# Mutating a minibinder against a YubB ferredoxin-like domain

A tryptophan on a β-strand of the target, a YubB ferredoxin-like domain-containing protein, lies where a strand and both helices of a 69-residue minibinder converge. All structures and outcomes here are in silico predictions, with binding judged by a model rather than measured.

Target: MDQESIVYGCIKDISPSALESERIRVNREAMLSLPHADEWPFLSQEMFSIPGVSAPFFNYQTEVMHFGASYKAVEYEWDQWIAQFESLLSKMYWVSATVHLETELSGTHTFTWEANGSFHKPGSGNMRVRCEWSHEGSLGI

Starting binder: QKREYEFVFKYKGDDGKIITLSSPVENREDFQDFESAFRDFLKDNGIDVDRRDVDKFLRFLAKLINRSQ

The two are predicted to dock like this:
């Protein structure tokens, strides 16, 4: 397989001062349980900004755990990638998550998870998932 | 754990207008209805999308539904 697939997005959570130590600790532990990139996993520690390890500098009111990686033709195994991402989400605190998949074909595929209620906590129930393809026609510009 | 899916296609043409097809999908029958509606949507609106892209999108969605069954 020699086609490139680009995957990127973020997991978002509430960042209140009274609760952030539990949320940060649990989320960090979940992400640190991922394999390292040298094993060519679908999800690696190195692809994520991990709280307390590689977190972004400027989180005003929303904790943002961004990620990105490129793969060889991951779209042929996309159901497996999604299953692993949902397994990770099941262990974490979050409000929403968004994943963008770009392939060599046109358009952008966007997958969005939303928590039931105010936020998801580890072991919570159902997730709502929006699977979207956005496509633009030919533009003269 | 149960997943509540919504399958969406958005198209922005040369005039900048966005048109959208959206459907909740819980099972294989819902997916088959979505697939028919999607192909009709493309045809009825004169949307020129590469067939490989259409097939890839529908294969992604089919795999998600099959895994959740």

That tryptophan is target W133. The binder's first strand pairs with the target strand carrying it, through backbone hydrogen bonds from M127 to G137. The binder's second helix runs from W133 toward a target helix bearing E75, W78, D79 and E86. Each mutant is made from and compared with the baseline, the best design so far.

## 1. Y5F

Y5F, in the binder's first strand, is predicted to bind much more weakly. Tyrosine rests against target V129 and C131, whereas phenylalanine keeps only V129. The missing hydroxyl may help seat the ring, although no hydrogen bond to the target accounts for so large an effect.

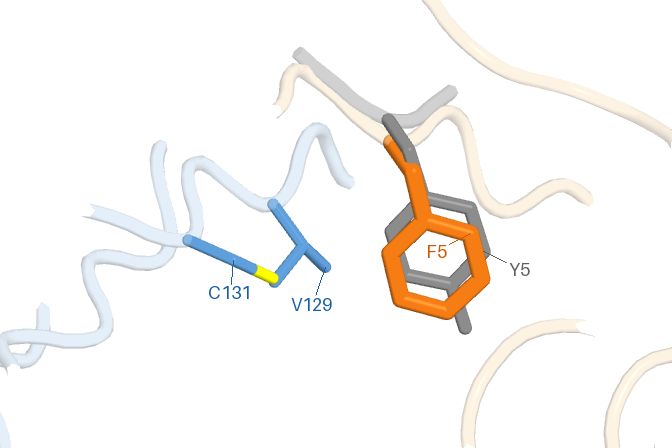
Y5F beside target V129 and C131, with the old side chain gray, the new one orange and target residues blue. These views use one predicted model apiece and draw its polar contacts as dashes; the description keeps to bonds found in a majority of the models.

## 2. F9H and R52Q

Together, F9H and R52Q underperform in silico. On the binder strand, F9 lies against target W133 and H135; histidine stays on W133 and hydrogen-bonds to its backbone, but leaves H135. In the second helix, R52 has no lasting target contact and glutamine only grazes L105. The more polar ring is a plausible cause, but neither mutation is isolated.

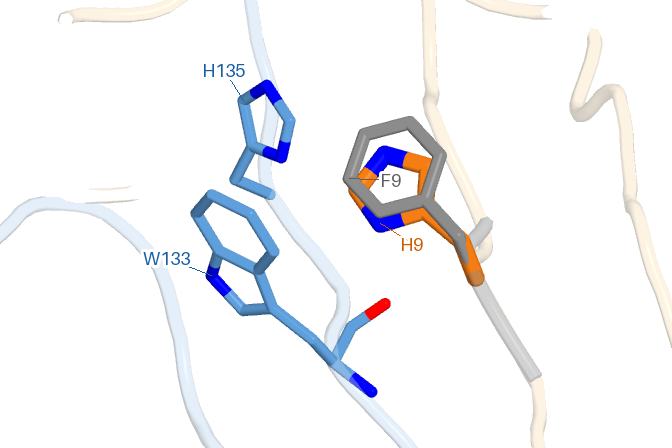
F9H with target W133 and H135.

## 3. V49A

Predicted affinity is essentially unchanged by V49A. Valine in this binder loop leans on target W133 and H135, which alanine scarcely reaches, while binder K56 picks up target E75. The loop's packing appears dispensable, and valine stays in the baseline.

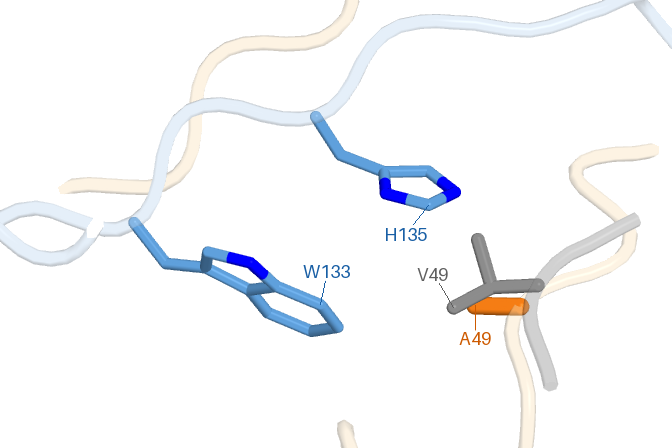
V49A with target W133 and H135.

## 4. F7N and L61F

The combination of F7N and L61F is computed to be strongly unfavorable. In the baseline, F7 on the binder strand covers target C131, and L61 in the second helix just brushes it. The mutant cannot be placed reliably on the target, so its contacts are unknown. Lost hydrophobic packing at 7 or crowding at 61 could be responsible.

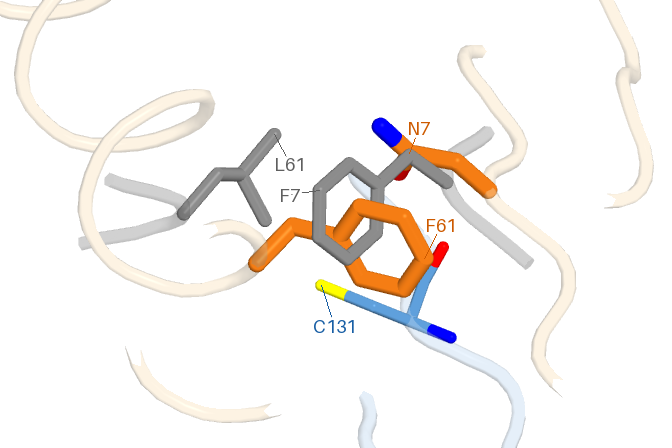
F7N and L61F near target C131.

## 5. V8N

With V8N, predicted affinity decreases sharply. Asparagine preserves valine's packing against target R130 and E132 and its backbone hydrogen bonds to C131 and W133, so the contacts do not explain the drop. Valine favors β-structure far more than asparagine does, which may matter in the middle of the binder's pairing strand.

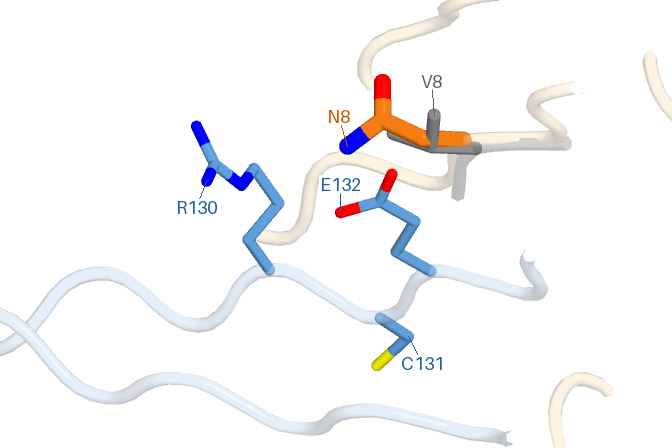
V8N with target R130, C131 and E132.

## 6. F57S

The F57S mutant is predicted to bind more weakly. F57, in the binder's second helix, sits against target H109 and W133. Serine still touches W133 and hydrogen-bonds to H109, while binder D53 loses contact with W133. A small polar group seems a poor substitute for nonpolar surface between these rings.

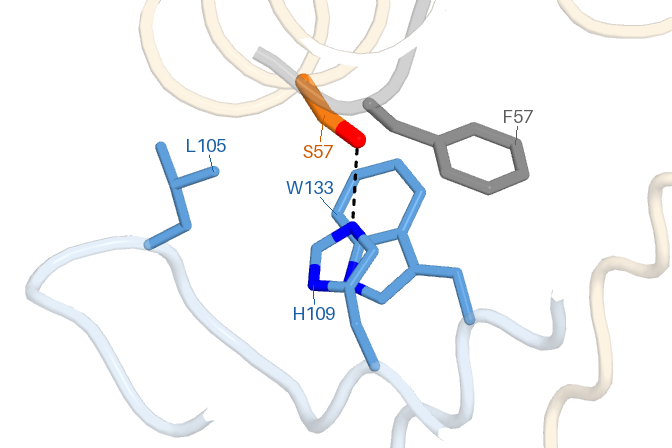
F57S with target L105, H109 and W133.

## 7. F57V

F57V performs on a par with the baseline in silico and is not kept. Valine retains packing on both target H109 and W133, and binder E4 gains a salt bridge to target R128. Binder D53 leaves W133 here too, so that loss is unlikely to explain the serine result. Position 57 appears to need hydrophobicity more than a ring.

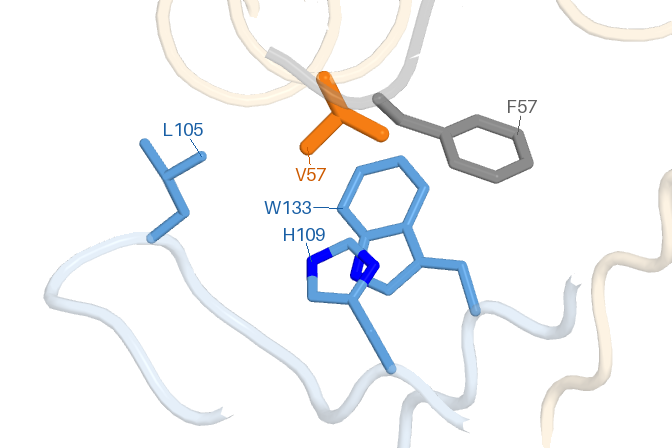
F57V with target L105, H109 and W133.

## 8. Y11S and K63Y

Pairing Y11S with K63Y is computed to be neutral, and the baseline stands. On the binder strand, serine trades tyrosine's packing along target H135, E136 and G137 for a hydrogen bond to H135. In the second helix, tyrosine meets target D79 as lysine does. Both positions may be tolerant, or the effects may cancel.

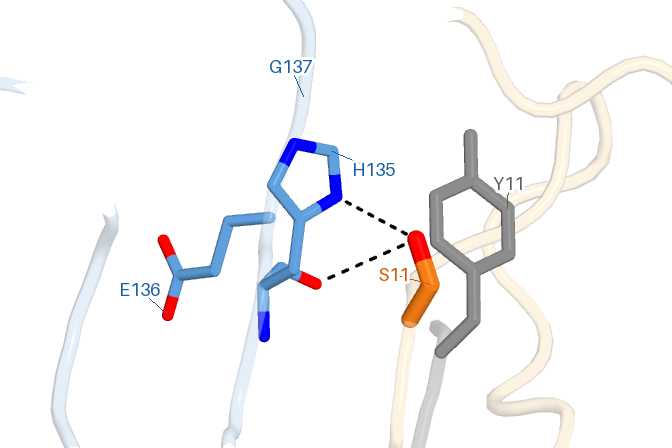
Y11S with target H135, E136 and G137.

## 9. F7M

F7M underperforms by a wide margin in silico. Methionine still contacts target C131, and farther away binder D53 loses a hydrogen bond to target S106. Hydrophobicity alone seems insufficient: a rigid phenyl ring may fill this space, or brace the binder's fold, better than a flexible chain.

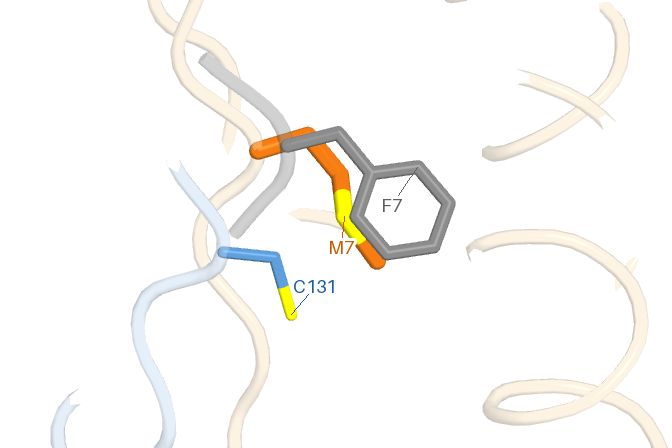
F7M beside target C131.

## 10. E6R and R67I

Predicted affinity decreases with E6R and R67I. Binder position 6 keeps its backbone pairing with target V129 and C131 but loses its salt bridge to R130. In the second helix, I67 touches target D79, giving up arginine's contact with A83 and salt bridge to E86. Lost charge pairing probably matters, though the cost cannot be assigned to either mutation.

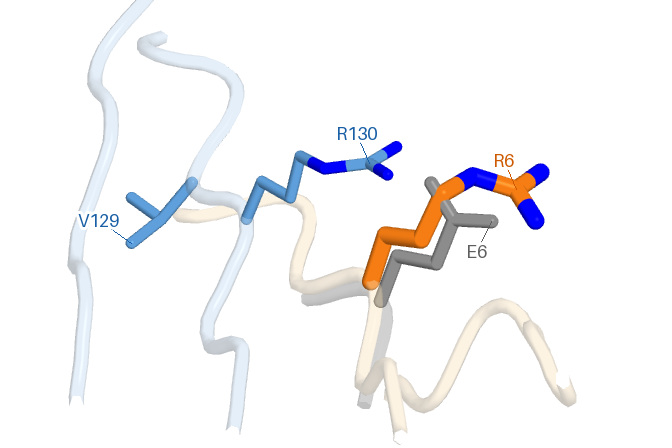
E6R with target V129 and R130.

## 11. F9M and F60L

F9M with F60L is predicted to bind about as tightly as the baseline, which is retained. Binder M9 keeps target W133 but loses H135. In the second helix, F60 nestles among target E75, W78, L101 and H109; leucine reaches all but L101, and binder K56 gains a salt bridge to E75. Since this mutant tolerates losing the H135 contact, that loss alone may not explain mutant 2.

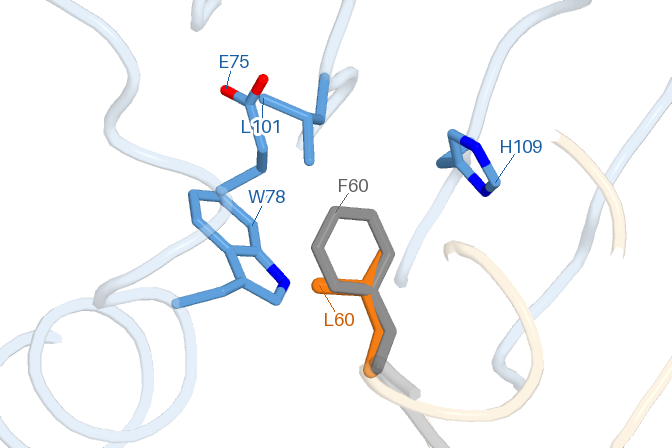
F60L with target E75, W78, L101 and H109.

## 12. E4L and F60I

E4L and F60I together make no clear difference to predicted affinity, and neither is adopted. On the binder strand, L4 keeps glutamate's packing on target R128 and backbone pairing with V129, but loses the pairing with M127. Of phenylalanine's partners, I60 retains only target W78. The salt bridge from binder K56 to target E75 reappears and may offset the reduced packing.

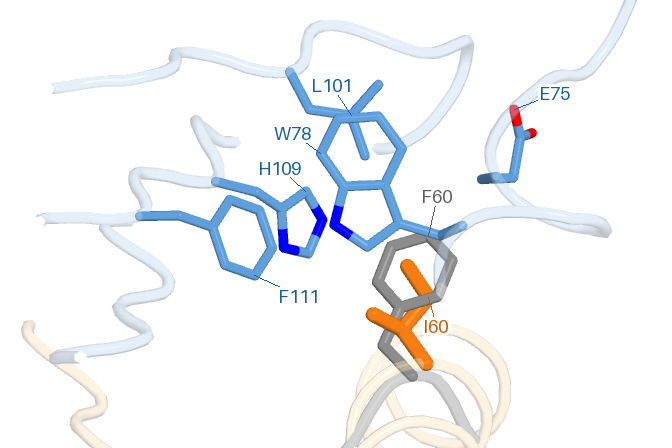
F60I with target E75, W78, L101, H109 and F111.

## 13. F7H

F7H is computed to be highly unfavorable. Phenylalanine's packing on target C131 gives way to a complex too uncertain to interpret. Histidine is flat and aromatic but polar, and methionine is nonpolar but flexible, so binder position 7 seems to need both the shape and the hydrophobicity of phenylalanine.

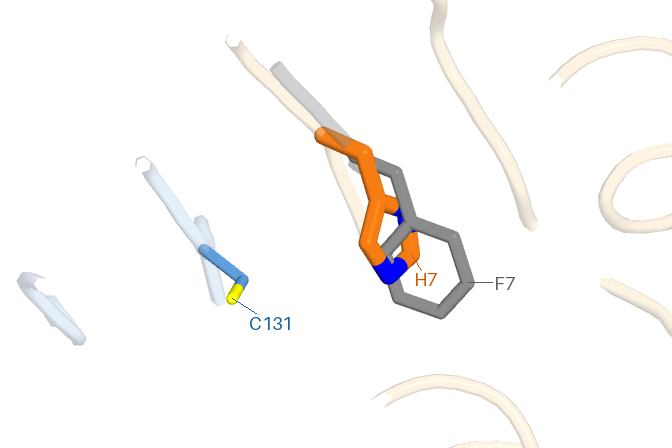
F7H near target C131.

## 14. K10R and D53A

The mutant carrying K10R and D53A outperforms the baseline in silico and replaces it. On the binder strand, R10 keeps lysine's packing on target E132 and backbone bonds to W133 and H135, but shows neither its E132 salt bridge nor its close approach to the positive R130. In the second helix, A53 stays on target W133 while giving up aspartate's contact with L105 and hydrogen bonds to S106. Binder K63 also gains a salt bridge to target D79.

Alanine suits a helix and spares a charge from burial beside tryptophan, which could help, but the two mutations are not tested separately.

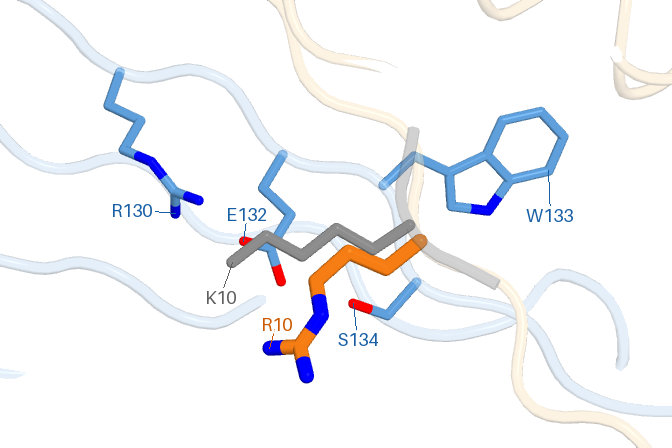
K10R with target R130, E132, W133 and S134.

## 15. R3P

On the new baseline, R3P is predicted to bind more weakly. Near the start of the binder strand, R3 forms a salt bridge with target E86, hydrogen-bonds to the G125 backbone and touches M127 and V129. Proline retains only M127, and binder K2 loses its backbone pairing with that residue. Proline probably both removes a useful charge and distorts the strand, so arginine stays.

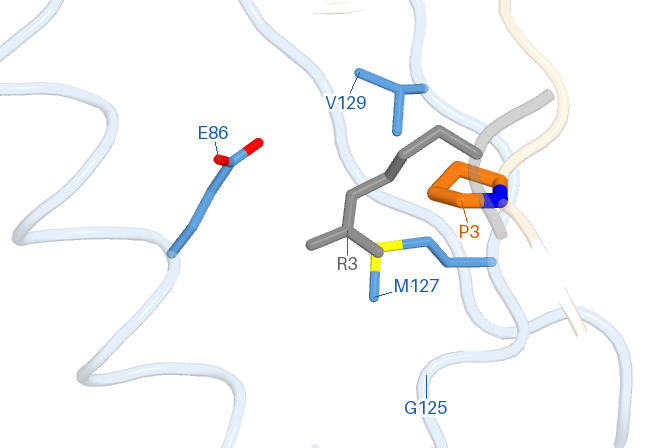
R3P with target E86, G125, M127 and V129.

## 16. F60W

Predicted affinity increases with F60W, and the mutation is kept. In the current baseline, binder F60 contacts target W78, D79 and F111. Tryptophan leaves D79 but spans E75, W78, L101, H109 and F111, and hydrogen-bonds to the E75 backbone. Binder K56 also forms a salt bridge with E75. The pocket tolerates smaller residues in mutants 11 and 12, but the indole appears to fill it more fully while supplying a hydrogen-bond donor.

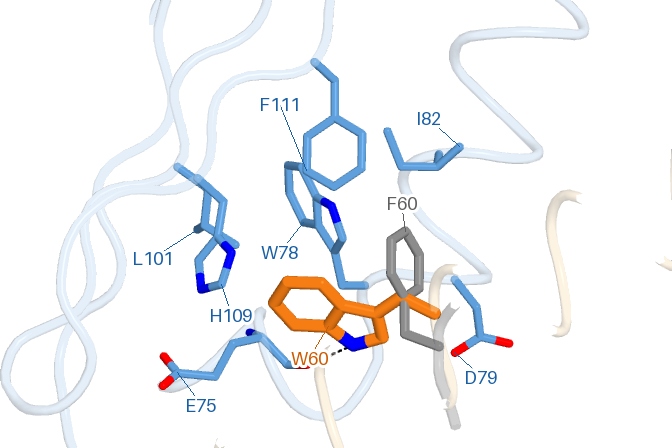
F60W with target E75, W78, D79, I82, L101, H109 and F111.

## The final design

The best design overall carries K10R, D53A and F60W. It is predicted to bind more tightly than the starting binder, with a confidently modelled interface. Here R10 does form a salt bridge with target E132 and lies near R130, so the loss of those contacts in mutant 14 is not a lasting feature.

Final binder: QKREYEFVFRYKGDDGKIITLSSPVENREDFQDFESAFRDFLKDNGIDVDRRAVDKFLRWLAKLINRSQ

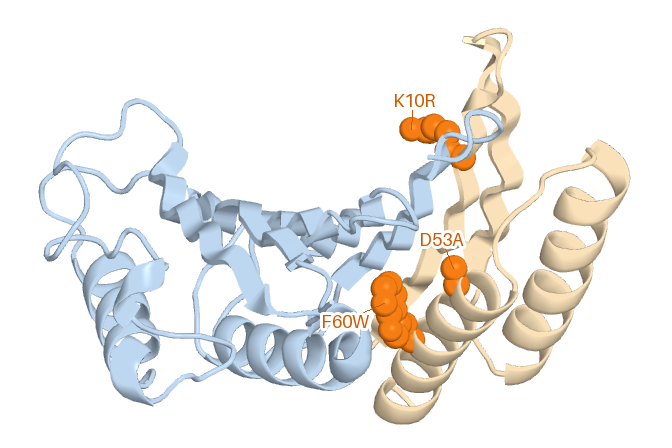
The final complex, with the target pale blue, the binder pale orange and side chains that differ from the start as orange spheres.

## What this target wants

The predictions favor a binder strand paired along target M127 to G137, with tyrosine at binder position 5, phenylalanine at 7 over target C131, and the strand-forming valine at 8. These positions are the most sensitive, and even conservative changes at 5 and 7 are computed to be costly.

In the second helix, the predictions favor tryptophan at 60, in the pocket around target W78. Beside target W133, they favor nonpolar residues at binder 57 and probably 9, and alanine at 53, tested only alongside arginine at 10. Complementary charges appear worth preserving, with binder R3 and R67 facing target E86 and binder E6 facing target R130, though the evidence for E6 and R67 is joint. Binder 49 tolerates trimming, and 4, 11 and 63 accept changes in the pairs tried.

The changes to avoid are proline or asparagine in the pairing strand, polar replacements for the hydrophobic residues against target C131 and W133, and mutations that break the salt bridges to target E86 and R130.